Designing a minibinder against glycine cleavage system H protein

A tyrosine stands out on one strand of the target, the lone aromatic residue in a site made largely of valines and acidic side chains. The target is the glycine cleavage system H protein from Bdellovibrionales, or possibly one domain of it, and the binder is a helical miniprotein of 68 residues. Every structure and outcome described here is a computed prediction, plausible but not verified by experiment.

Target sequence: MGFHVPEDLYYTKEHEWAQVDENIVTVGLTEFAQDQLGEVVYVDLPEEGQKVTQGQTFGVVESVKAVSDLFAPVSGTVIEVNSSLLDDPSSLNDDPNNDGWLVRIEMDSEKELANLLRAPEYKKLISEK

Starting binder sequence: LRAAEKRIRRAVGALMIETLQSGRKLSAEEIDRIMSREFPDEIRDPELRAYIDKQVENMARRLARLLQ

In silico complex, binder last:
Amino acid sequence: MGFHVPEDLYYTKEHEWAQVDENIVTVGLTEFAQDQLGEVVYVDLPEEGQKVTQGQTFGVVESVKAVSDLFAPVSGTVIEVNSSLLDDPSSLNDDPNNDGWLVRIEMDSEKELANLLRAPEYKKLISEK
Amino acid sequence: LRAAEKRIRRAVGALMIETLQSGRKLSAEEIDRIMSREFPDEIRDPELRAYIDKQVENMARRLARLLQ
Repeated sequence: MGFHVPEDLYYTKEHEWAQVDENIVTVGLTEFAQDQLGEVVYVDLPEEGQKVTQGQTFGVVESVKAVSDLFAPVSGTVIEVNSSLLDDPSSLNDDPNNDGWLVRIEMDSEKELANLLRAPEYKKLISEK
Repeated sequence: LRAAEKRIRRAVGALMIETLQSGRKLSAEEIDRIMSREFPDEIRDPELRAYIDKQVENMARRLARLLQ
């Protein structure tokens, strides 16, 4: 089982990745998550300007196999939504770490990052499955 | 407009799941007919008509790849 887990990202236990650049956090689904989901057919994402809270749902992804909630890795305000993903969700399967990004959040506080996993802990989490 | 696009995307998603589970290949024409029946008012709006066309084309391409 050889899922790509970039070392420079943060991770949730719900299989979202978070790329932090200053106070802007880009969020997507891990390669493990897209493999578990299968073919994604629908994504529901918040609007720009919406507030999100760490650990609470911010959207939904639906695949042939399941409907899954998307959980915010940090609290903040959504400043950008990947609109091409809304129109065609296949990038979630094809390129989850890059083109398959979901939202960008301007985070309220960096201290919430301490609650997230780094790559070693996330790799351990997905190896137990 | 965005609310209508969301309803269209959800309908495409539901149809996609149903089609993949049955294994029946739908042509772009069949998909368009289903979508036009589901969204009779929206097809009269040029922007939404174009959006439905894009969704039909995307779905037909995905089905062709997935149901080879």

In the starting model, binder helix 1 lies against the target's V41 and that tyrosine, Y42, and also reaches D44, E62 and L86. Binder helix 3 meets the target's E39, V40, D87 and S90. Each variant is made from the running best, initially this starting design, and is compared with it.

1. L66R is predicted to be harmful. The binder's L66, on helix 3, rests against the target's E39, and arginine keeps that contact while adding a salt bridge. However, the binder's R62, which already pairs with E39, loses its contact with the target's S90. A second arginine at the same carboxylate may disturb the first, so the mutation is dropped.

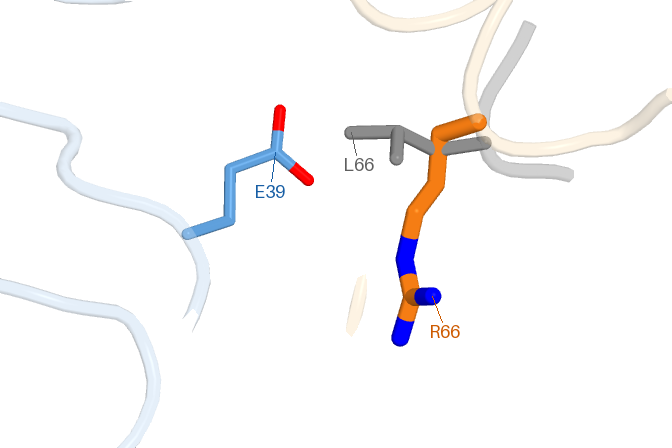
Binder mutation L66R beside target E39, with the old side chain in gray, the new one in orange and target residues in blue. Throughout, dashed lines are the polar contacts of just the one model drawn; the text counts only contacts that most of the models share.

2. R10K is predicted to be harmless, but brings no improvement. At this helix 1 position, lysine lies against the target's Y42 just as arginine does. Both have a long aliphatic stem that can cover an aromatic ring, which probably explains their equivalence. The running best keeps R10.

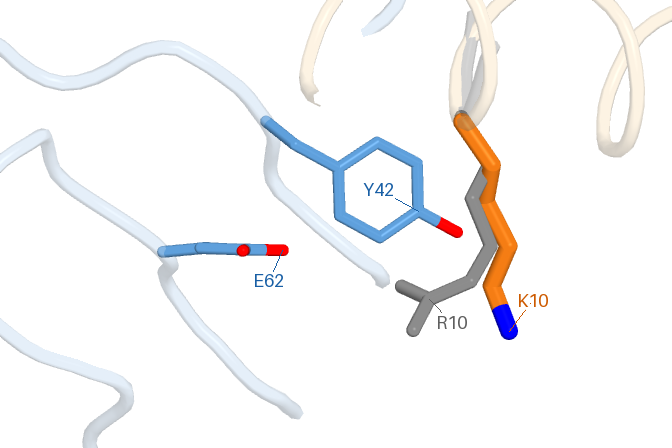
Binder mutation R10K, shown with target Y42 and E62.

3. K54G and R62K together give a predicted loss. Glycine removes the packing and salt bridge that the binder's K54 makes with the target's D87. The binder's R62 gives up its salt bridge to E39, its hydrogen bond to the V40 backbone and its contact with S90, while the replacement lysine pairs with the target's D88. The binder's R65 picks up E39, apparently without making up the difference. Either helix 3 mutation could be responsible, and neither is kept.

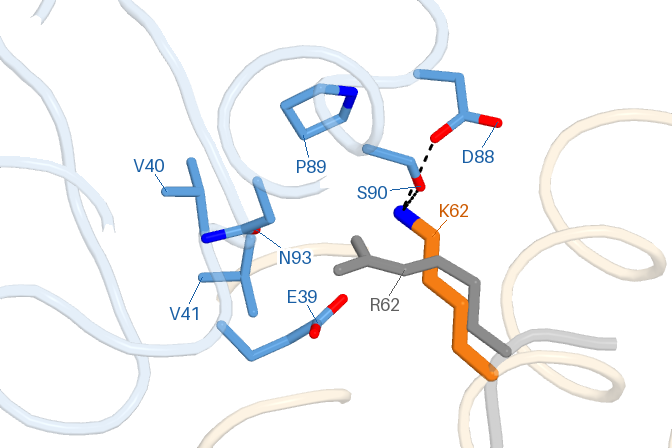
Binder mutation R62K among target E39, V40, D88, S90 and N93.

4. I17E is predicted to be very damaging. The original isoleucine, on helix 1, sits against the target's V41 and E62, whereas the glutamate variant cannot be placed reliably on the target. A carboxylate here would face both a hydrophobic valine and another negative charge, a likely reason for the result.

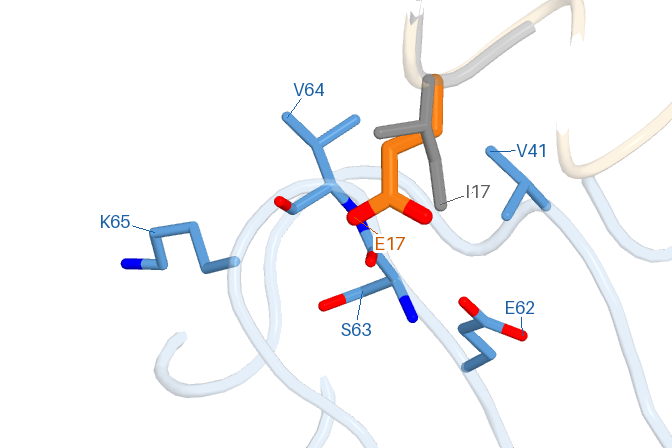
Binder mutation I17E, laid onto the earlier design's pose, near target V41, E62 and V64.

5. With G13M, the design is expected to be a much weaker binder. The binder's G13, on helix 1, only grazes the target's V41, and with methionine the model finds no dependable binding arrangement. Glycine may mark a spot where the helix passes too close to the target for a long side chain to fit.

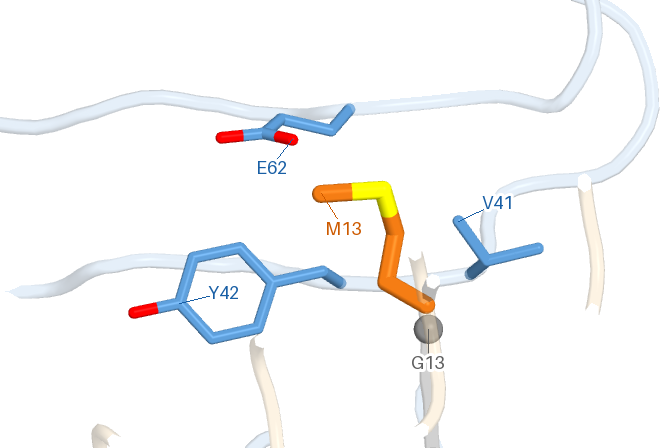
Binder mutation G13M, shown with target V41, Y42 and E62.

6. Combining R9V with L20Q brings a large predicted loss. The binder's R9 lies along the target's Y42 and L86 and hydrogen-bonds to the L86 backbone, while L20, farther along helix 1, just brushes the target's V64. The variant's placement is too uncertain to read new contacts. Valine lacks arginine's reach and its donor groups, and glutamine is more polar than leucine, but the two effects cannot be separated.

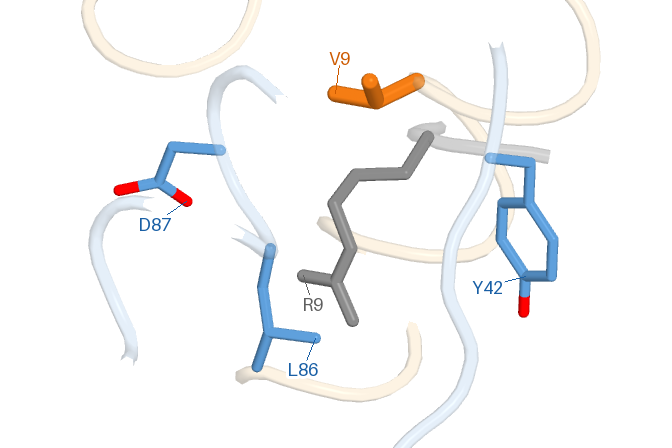
Binder mutation R9V, laid onto the earlier design's pose, beside target Y42, L86 and D87.

7. The pair G13I and Q55K is predicted to be very harmful, and again the binding mode is unresolved. Isoleucine puts a branched side chain where glycine scarcely meets the target's V41. On helix 3, lysine replaces a glutamine that hydrogen-bonds to the backbone of the target's D87. Crowding at position 13 would agree with the methionine result, although Q55K may contribute too.

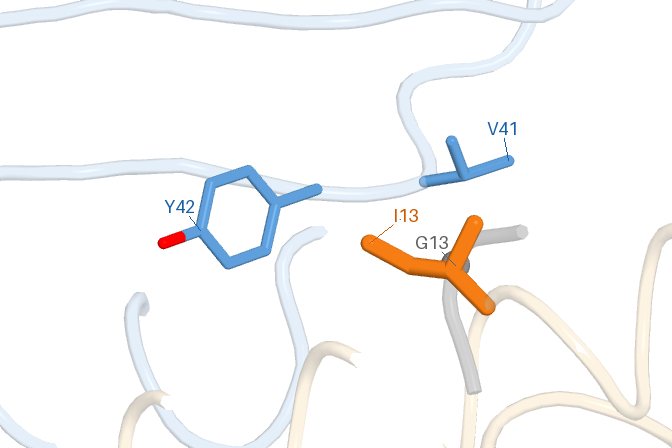
Binder mutation G13I, laid onto the earlier design's pose, against target V41 and Y42.

8. L20F with R62T is predicted to be damaging. Phenylalanine adds bulk where leucine lightly touches the target's V64, and threonine is probably too short to reproduce arginine's contacts with the target's E39, V40 and S90. No trustworthy arrangement emerges to confirm either idea. This variant and variant 3 both remove the binder's R62 and both fare worse, which suggests that it matters without isolating it.

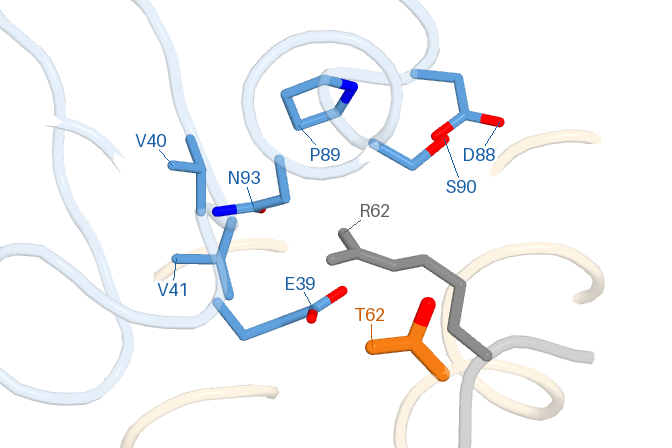
Binder mutation R62T among target E39, V40, D88, S90 and N93.

9. Y51L is predicted to be tolerated, leaving the design about level. The helix 3 tyrosine hydrogen-bonds to the target's D87, which leucine hardly reaches. Elsewhere, the binder's R9 forms a salt bridge with D87 and its I17 gains contact with the target's V64, perhaps offsetting the missing bond. The running best retains Y51.

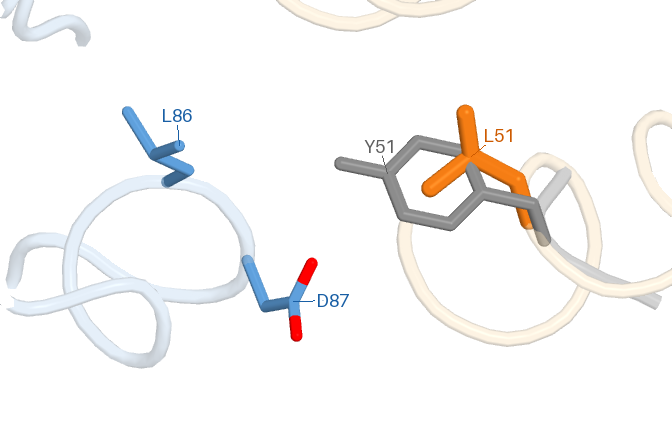
Binder mutation Y51L near target L86 and D87.

10. I17W yields a large predicted loss. Isoleucine fits against the target's V41 and E62, but the tryptophan variant has no convincing placement. Its broad, rigid ring may be too much for this space, so extra hydrophobic surface is not useful in itself.

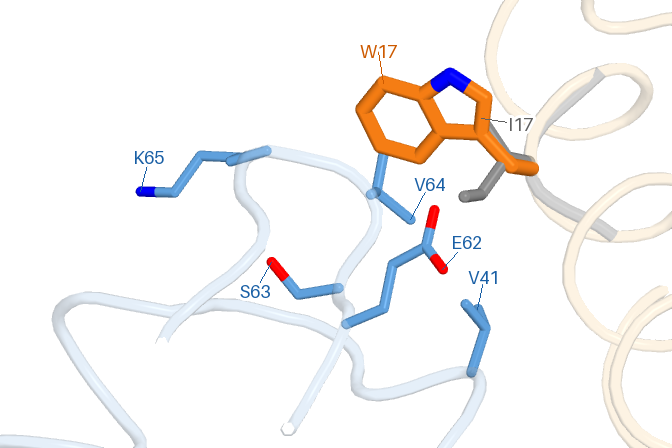
Binder mutation I17W, laid onto the earlier design's pose, near target V41, E62 and V64.

11. G13A together with I17K is predicted to be advantageous. Alanine's methyl group nestles against the target's V41 and Y42, where glycine offers almost nothing, and alanine also generally favors a helix. Lysine trades isoleucine's packing for a salt bridge to the target's E62 and contact with V64, which the binder's L20 now meets more fully too. A slender, positive side chain plausibly suits position 17 where an acidic or bulky one does not. The credit cannot be divided, and both mutations enter the running best.

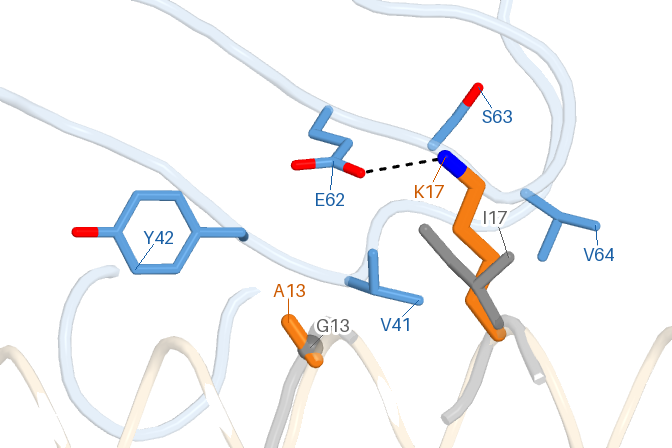
Binder mutations G13A and I17K, shown with target V41, Y42, E62 and V64.

12. Adding Q55L is predicted to be helpful. Glutamine's hydrogen bond to the backbone of the target's D87 gives way to leucine packing against that residue, and the binder's R9 loses its hydrogen bond to the target's L86 backbone. Exposed hydrogen bonds compete with water and often contribute little, so close nonpolar contact may be worth more here. The running best now carries G13A, I17K and Q55L.

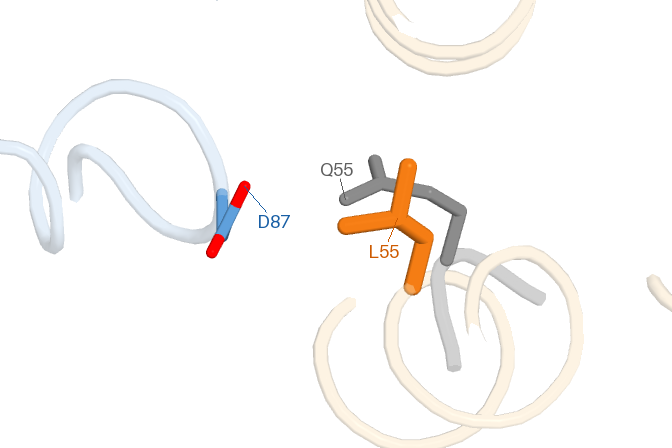
Binder mutation Q55L beside target D87.

13. The Y51K variant is expected to be a weaker binder. In the running best, the binder's Y51 both hydrogen-bonds to and leans on the target's D87. Lysine substitutes a salt bridge, while the binder's R62 loses a hydrogen bond to the target's N93. Since leucine is tolerated in the earlier background, the trouble may lie less in losing tyrosine than in adding a charge near the binder's K54, which already pairs with D87.

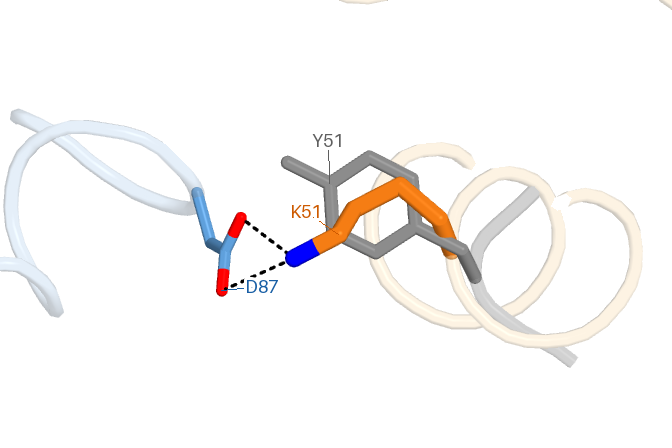
Binder mutation Y51K beside target D87.

14. A13K is predicted to be very damaging. Lysine preserves alanine's contacts with the target's V41 and Y42 and also reaches E62, forming a salt bridge. These contacts alone do not explain the outcome. As with methionine and isoleucine, the likely problem is too large a side chain in a tight space, so A13 stays.

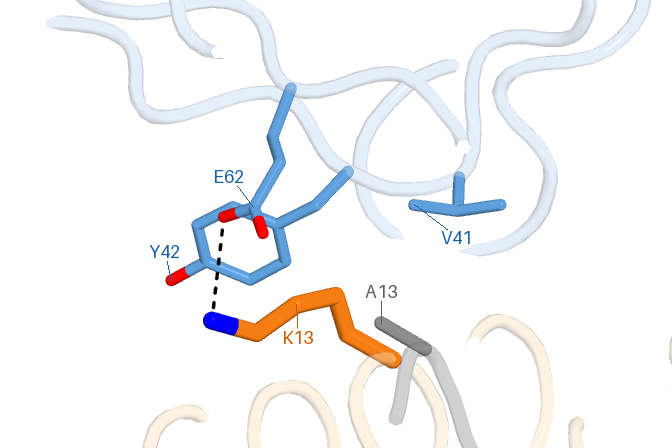
Binder mutation A13K, shown with target V41, Y42 and E62.

15. N58E results in a large predicted loss. The neutral asparagine, on helix 3, rests against the target's D88, and with glutamate the complex can no longer be modelled with confidence. Repulsion from the target's D88 and neighboring D87 is a reasonable inference.

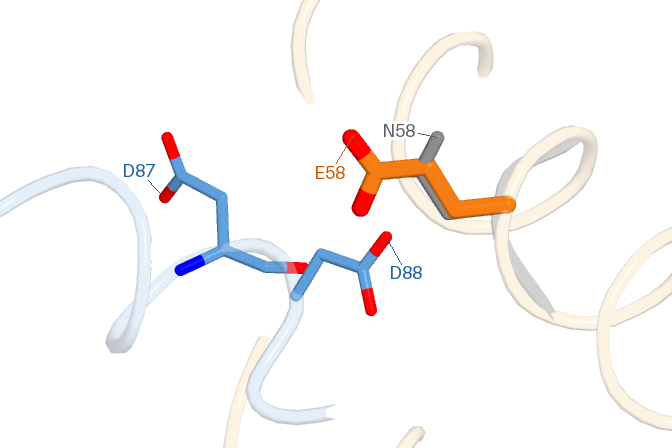
Binder mutation N58E, laid onto the earlier design's pose, near target D87 and D88.

16. Together, R10S and M16I are predicted to be very harmful. Serine retains only a glancing contact with the target's Y42, although the binder's R9 now lies against the ring. Isoleucine, also on helix 1, still meets the target's V41 as methionine does. Losing the long stem at position 10 would fit the tolerance of lysine there, but the branched shape of I16 could also be at fault. Neither mutation is kept.

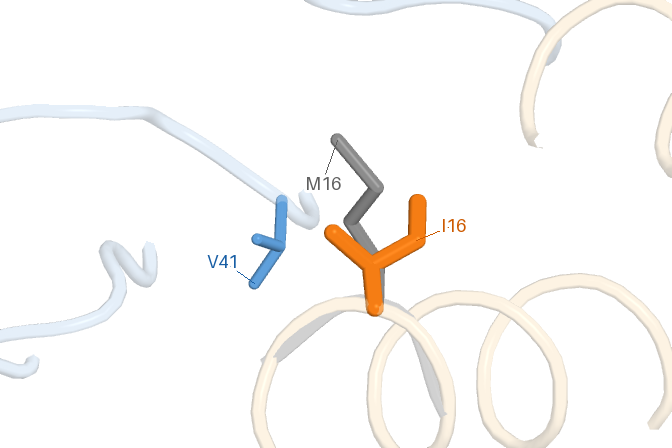
Binder mutation M16I against target V41.

The best design overall is variant 12, which carries G13A, I17K and Q55L. It has a confidently modelled interface and is expected to be a much stronger binder than the starting design.

Final binder sequence: LRAAEKRIRRAVAALMKETLQSGRKLSAEEIDRIMSREFPDEIRDPELRAYIDKLVENMARRLARLLQ

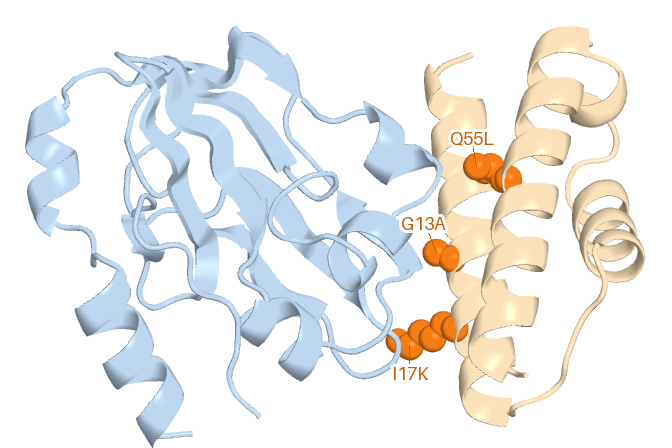
The whole final complex, with the target in pale blue, the binder in pale orange and side chains that differ from the start as orange spheres.

On helix 1, the predictions favor close, well-sized packing over the target's V41, Y42 and V64. Binder position 13 wants a very small side chain, with alanine working alongside a lysine at 17 that pairs with the target's E62. Position 10 accepts arginine or lysine against Y42. R9, M16 and L20 complete this face in the best model, though none is tested alone.

On helix 3, the predictions favor a mixture of charge and packing. The binder's Y51, K54 and L55 surround the target's D87, with leucine preferred to glutamine at 55 and tolerated at 51. Neutral N58 meets D88, R62 links the target's E39, V40, S90 and N93, R65 pairs with D94, and L66 rests against E39.

The predictions argue against large side chains at binder position 13, tryptophan at 17, and glutamate at 17 or 58. They also discourage adding a positive charge wherever an acid is in reach: at 13, 51 and 66, the new salt bridge goes to a target carboxylate that already has a partner, and the design is predicted to be worse.